Interviewer: The target is a bacterial HTH cro/C1-type domain-containing protein: MSKAFASIKQGLQEAIAHQQGGQAGVKLHVPPQVDVKEVRRRTGLTQAEFAARFAISLGTLRHWERGDRTPRGTALVLLNIIAKEPKTVLRALEAA

The starting minibinder is: SDEEDEEIIDKVIELFKLIAKVYENGEKEVSPRVLAKIAKAFIDKLKNPELREAALKLHKEIIKQSQ

A model of the two together, with the target as the first chain:
């Protein structure tokens, strides 16, 4: 077995332990705020399409784009991933 | 390459941690199913077959917890 495999298993086991009430230790770094409208525009999707593909409430998406609300927590992390790797993310969620 | 796989694995780990946080917090704005699909796409980009197989195995376990 490779060292990369052992490292992945250990890291994922630590993440699972956090979920099961282990140490609330390593928190993910808070990623930067994003322009949600620009993130969506770069995917080429409409608001309705983006909401459906990412299983986000359309109302929530509209609030984020208007600036009435700002994305936080896990939503902000997801939006940063979409912003950095839009093609990989879109392909993952494409209908077959 | 090993460098490319290392970057991909870091993203996979981040996504798995994110899925765990969503389940822990009961958050409703982010679907763990969407996150799992995204994680799968990054796993499929891994060049090393042992690394990819190991990541897929854990991905399957994470999905079982979501059901």

All structures and binding outcomes here are predictions, not measurements.

Where does a variant with L to Q at position 18 and A to N at position 41 land against the starting baseline?

Designer: Below it, in predicted binding. In the binder's first helix, Q18 keeps leucine's contacts with target T74 and V77 and adds a hydrogen bond to T74. In its second helix, N41 still meets target A92. Partly burying polar amides may cost more than that bond repays.

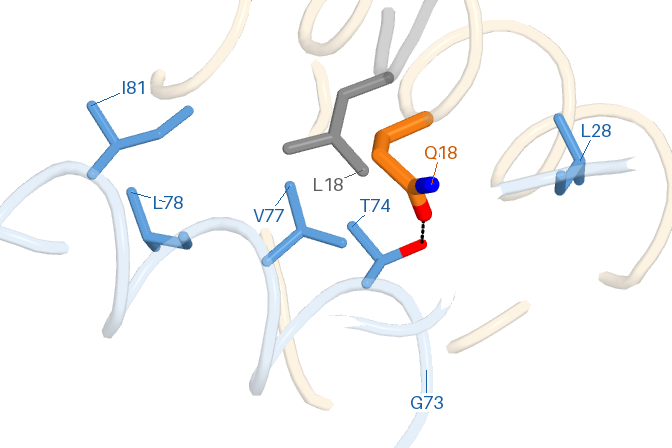
L to Q at position 18 near target T74 and V77, with the old side chain gray, the new one orange and target residues blue. In every panel, a dashed line is a polar contact in that particular model; the description keeps to bonds found in a majority of the models.

Interviewer: Do I to E at position 9, L to S at position 15 and A to Y at position 20 make a weaker or stronger partner?

Designer: Much weaker, the predictions suggest, with no reliable placement. Of these first-helix residues, only L15 has a steady partner beforehand, target I81, so losing that hydrophobic contact is a plausible cause.

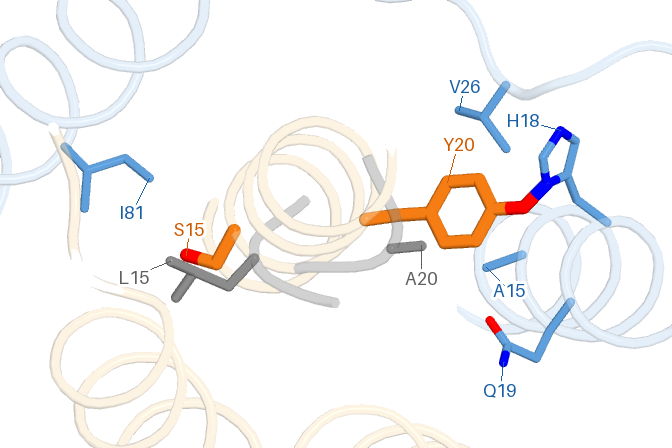
A to Y at position 20 and L to S at position 15, with target Q19 and I81.

Interviewer: Would K to E at position 21 and K to W at position 37 improve the binder?

Designer: Probably not; it looks far worse. Binder E21 escapes a like-charge pairing with target K27 but loses target T74. In the second helix, bulky W37 trades target L93 for A96, and binder V34 loses L93 too. That lost packing may matter most.

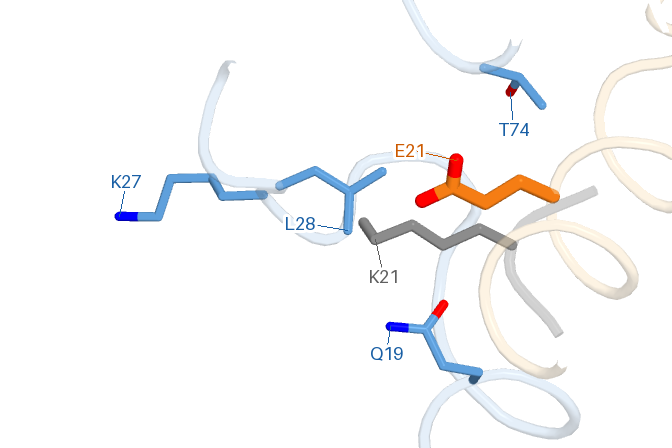
K to E at position 21, with target K27, L28 and T74.

Interviewer: With A to M at position 20, E to L at position 29 and S to G at position 31, would binding strengthen?

Designer: No, it is predicted to weaken. Binder M20 gains target Q19, but loop residue 29 stops grazing target W64 and R69. Removing an acid near arginine, or loosening the loop with glycine, could outweigh the gain.

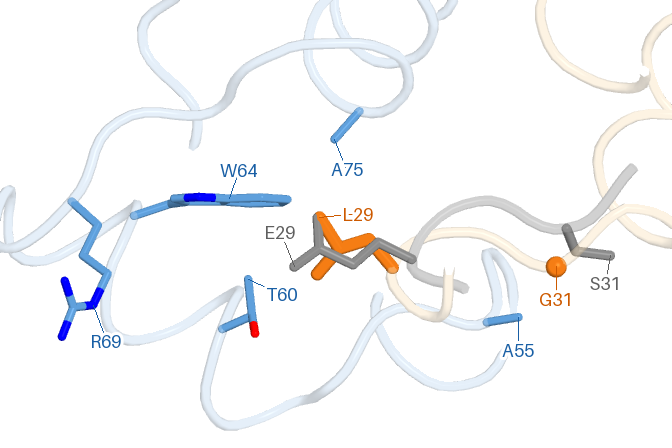
E to L at position 29 and S to G at position 31, with target A55, W64 and R69.

Interviewer: Where do I to V at position 13 and F to L at position 42 leave the design?

Designer: Below the baseline, as modelled. Both smaller side chains keep their target partners: L12 for V13, and E85 and T88 for second-helix L42. The binder shifts, though, perhaps because they fill the space less well.

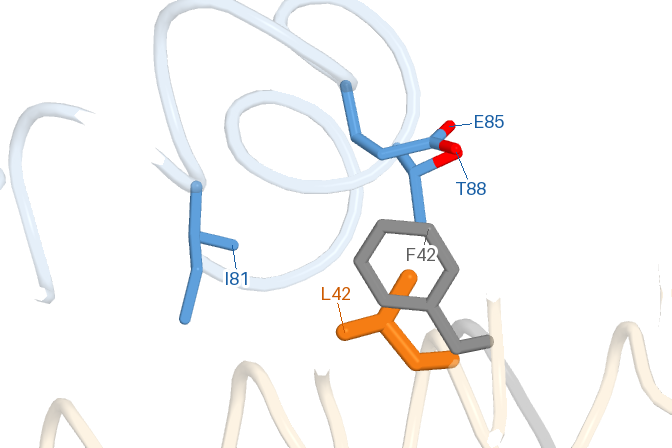
F to L at position 42, with target I81, E85 and T88.

Interviewer: Is a variant with K to N at position 11, E to W at position 14 and E to I at position 29 weaker or stronger?

Designer: Far weaker, by prediction. In the first helix, N11 exchanges a salt bridge with target E85 for a hydrogen bond to K84. W14 gains target H29, P31 and V77, and I29 rests against target W64. The added packing apparently cannot compensate for the charges removed.

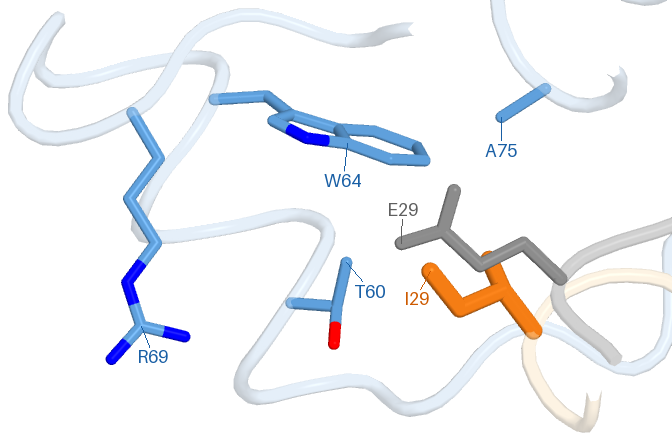
E to I at position 29, with target W64 and R69.

Interviewer: Would I to Y at position 38, F to T at position 42 and A to L at position 54 help?

Designer: Probably not; it looks much worse, and its placement is uncertain. In the baseline, I38 lies against target V89 and L93, and F42 against E85 and T88, while third-helix A54 only skims target F5. Enlarging one second-helix contact and shrinking another may spoil the fit.

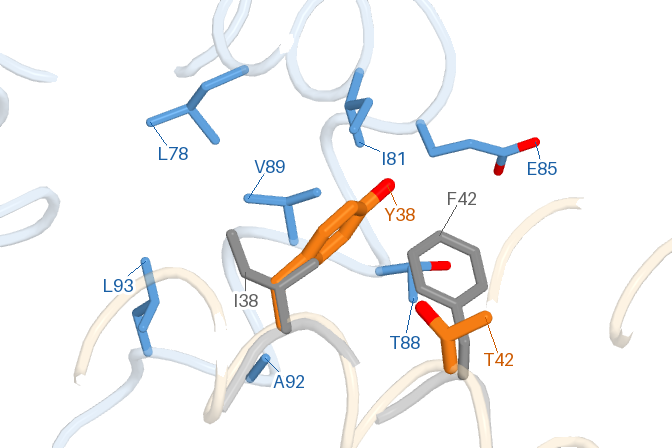
I to Y at position 38 and F to T at position 42, laid onto the earlier pose, with target T88, V89 and L93.

Interviewer: If the binder carried E to H at position 27, L to Y at position 35 and L to F at position 51, would it bind more tightly?

Designer: No, predicted binding falls sharply. Loop residue 27 loses its hydrogen bond and packing with target T74. Y35 keeps target L78 and now hydrogen-bonds to T74, possibly crowding the loop. In the third helix, F51 retains target I8.

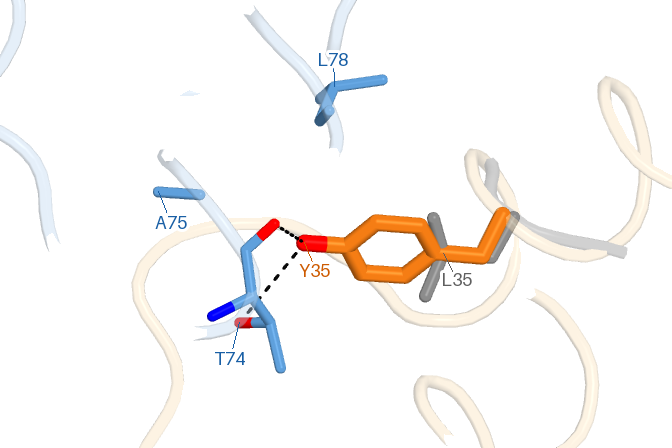
L to Y at position 35, with target T74 and L78.

Interviewer: Where does a variant with E to R at position 7 and E to D at position 29 land?

Designer: On par, computationally, so the starting design remains the baseline. Binder position 7 has no steady partner either way, and D29 keeps the negative charge while brushing much the same surface.

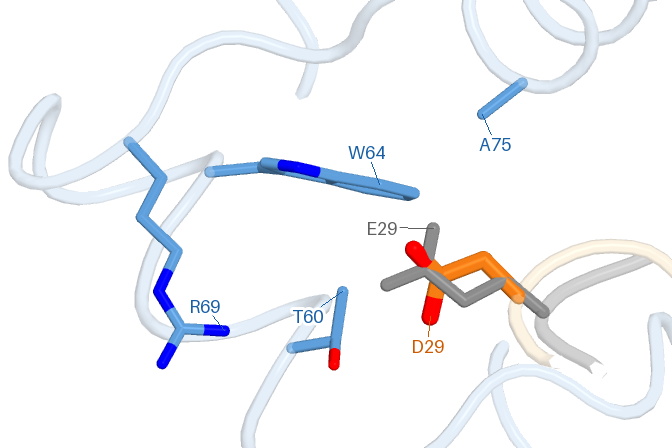
E to D at position 29, with target T60, W64 and R69.

Interviewer: Do D to G at position 10, K to Y at position 11 and A to R at position 20 give a weaker or stronger partner?

Designer: Stronger, the predictions say, and all three enter the baseline. Y11 gives up the salt bridge with target E85 but lies against I81, K84 and E85, where a ring can cover both hydrophobic surface and the stems of charged side chains. G10 and R20 make no steady contact, so tyrosine is the likeliest contributor, though it is not isolated.

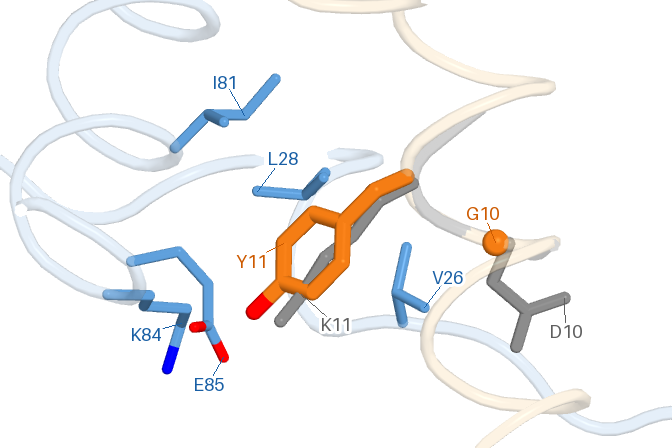
K to Y at position 11 and D to G at position 10, the old binder laid onto the new pose, with target I81, K84 and E85.

Interviewer: Would E to Y at position 6, F to Y at position 16 and V to L at position 30 improve that baseline?

Designer: Probably not; it looks worse. Y6 still has no steady partner, Y16 keeps target L12, and loop residue L30 keeps target T74 and A75. Binder Y11 loses target K84, but the contacts otherwise explain little.

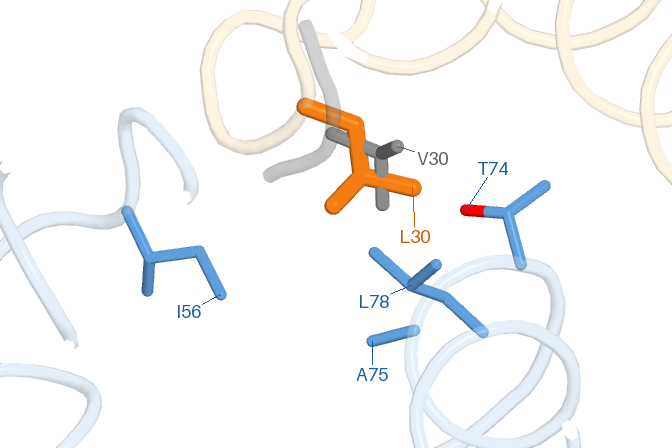
V to L at position 30, with target T74 and A75.

Interviewer: With F to P at position 16 and I to L at position 38, would binding get stronger?

Designer: No, it is expected to weaken. P16 loses target L12, and proline may distort the first helix. L38 keeps target V89 and L93, but nearby binder L35 loses target L78, so the different branching may matter too.

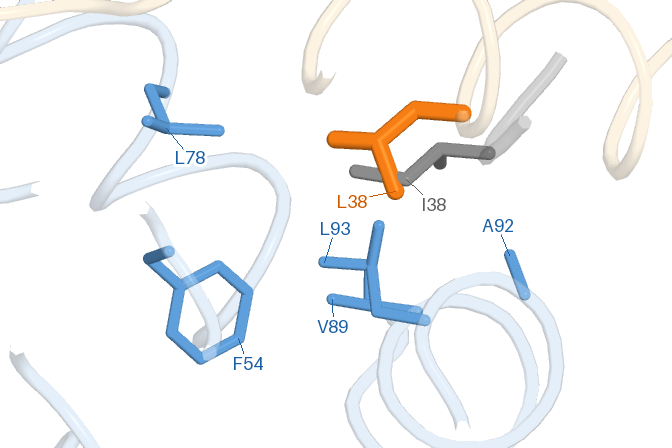
I to L at position 38, with target L78, V89 and L93.

Interviewer: Where do K to H at position 21, E to V at position 29 and F to N at position 42 put the design?

Designer: Far below the baseline in the predictions, without a dependable bound arrangement. Beforehand, K21 meets target T74, E29 makes only glancing contacts, and F42 spans target I81, E85 and T88. A small, polar asparagine probably cannot replace that ring, though the other edits may contribute.

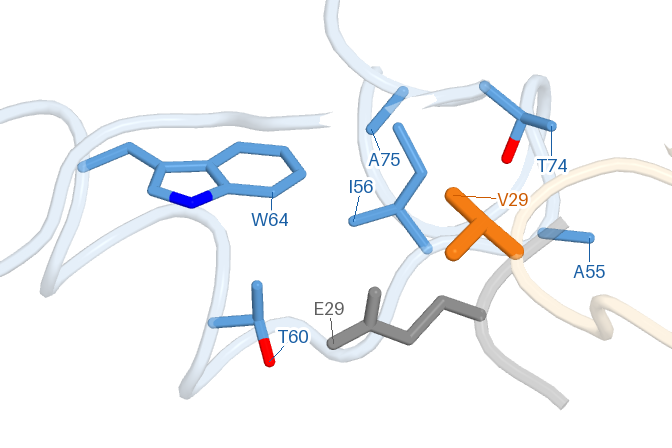
E to V at position 29, with target A55, T60 and W64.

Interviewer: Is the binder weaker or stronger with V to H at position 22 and K to V at position 37?

Designer: Much weaker, as modelled. V37 keeps target L93 and adds A92 and A96. However, position 22 loses its faint touch on target T74, and binder K21 and E27 stop packing there, which may be the greater cost.

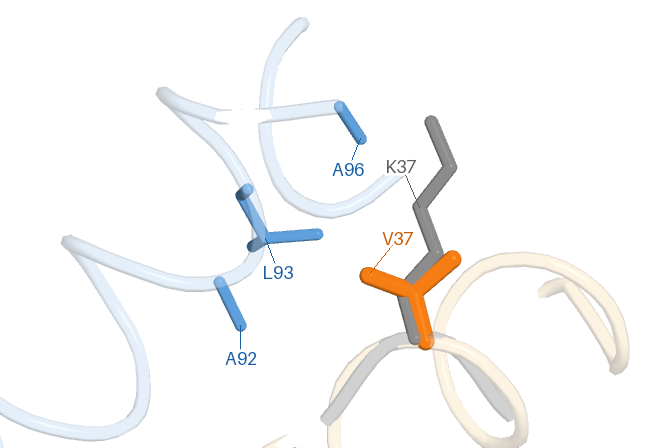
K to V at position 37, with target A92, L93 and A96.

Interviewer: Would E to N at position 6 and S to W at position 31 make it better?

Designer: Probably not; it looks far worse. N6 gains a hydrogen bond to target Q20, and W31 presses against target A55, which serine only grazes. Yet binder K21 and E27 both lose target T74, suggesting that the large ring displaces the loop.

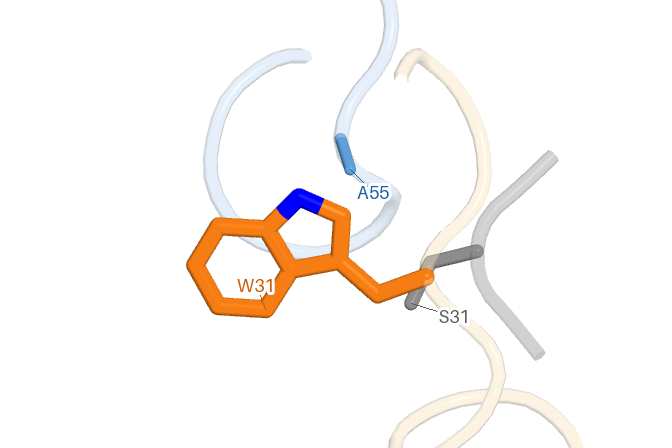
S to W at position 31, with target A55.

Interviewer: If it carried L to A at position 18 and K to E at position 21, would binding strengthen?

Designer: Yes, it is predicted to, and both edits join the baseline. A18 keeps target T74 but releases V77, while E21 stays on T74. The contacts don't explain the gain; less bulk or a more suitable charge might. E21 also appears in the much poorer variant with W37, so its company evidently matters.

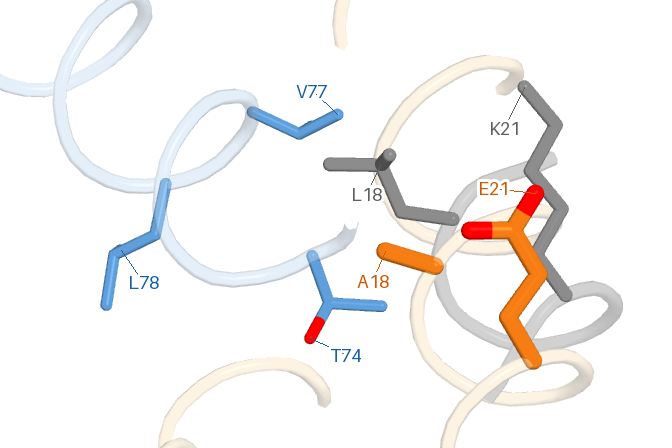
L to A at position 18 and K to E at position 21, with target T74, V77 and L78.

Interviewer: Where does a variant with E to R at position 7, E to A at position 14 and E to D at position 29 land?

Designer: About level in predicted binding, so the baseline stands. R7 turns a like-charge pairing with target E85 into a salt bridge, and A14 only brushes target V77. D29 keeps the baseline's salt bridge to target R69 and adds W64. These attractive contacts bring no clear benefit.

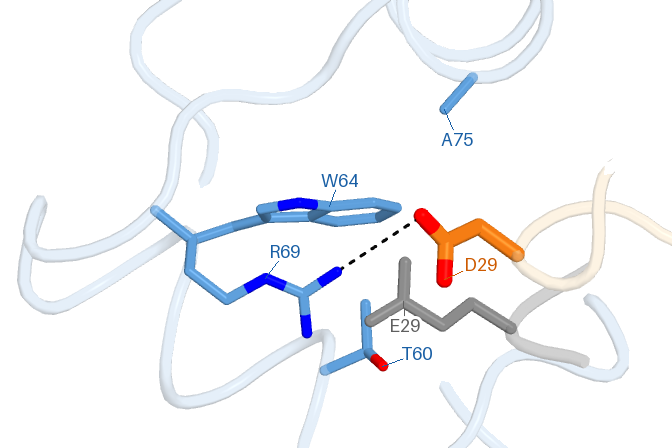
E to D at position 29, with target W64 and R69.

Interviewer: Which design is best overall?

Designer: The predictions favor the one carrying G10, Y11, A18, R20 and E21, whose interface is confidently modelled: SDEEDEEIIGYVIELFKAIREVYENGEKEVSPRVLAKIAKAFIDKLKNPELREAALKLHKEIIKQSQ

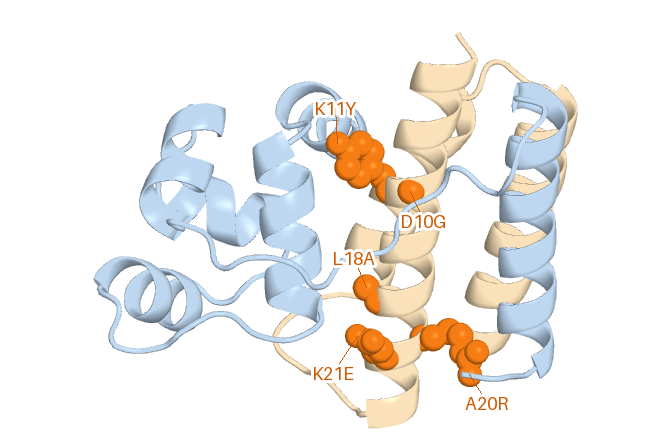
The final complex, with the target pale blue, the binder pale orange and side chains that differ from the start as orange spheres.

Interviewer: What does this target want from a binder?

Designer: The predictions favor closely fitting hydrophobic side chains on the binder's second helix: V34, L35, I38 and aromatic F42 against target F54, L78, I81, V89 and L93. On the first helix, they favor tyrosine at 11 beside target K84 and E85, leucine at 15 on target I81, and small A18 together with E21 at target T74. In the loop, either acid at 29 suits target R69.

Because the edits come in groups, individual warnings are tentative. The predictions disfavor variants with small polar residues at binder positions 15 or 42, proline at 16, or bulky aromatics at 31, 35, 37 or 38. They also disfavor gaining contacts elsewhere while binder positions 21 and 27 both pull away from target T74.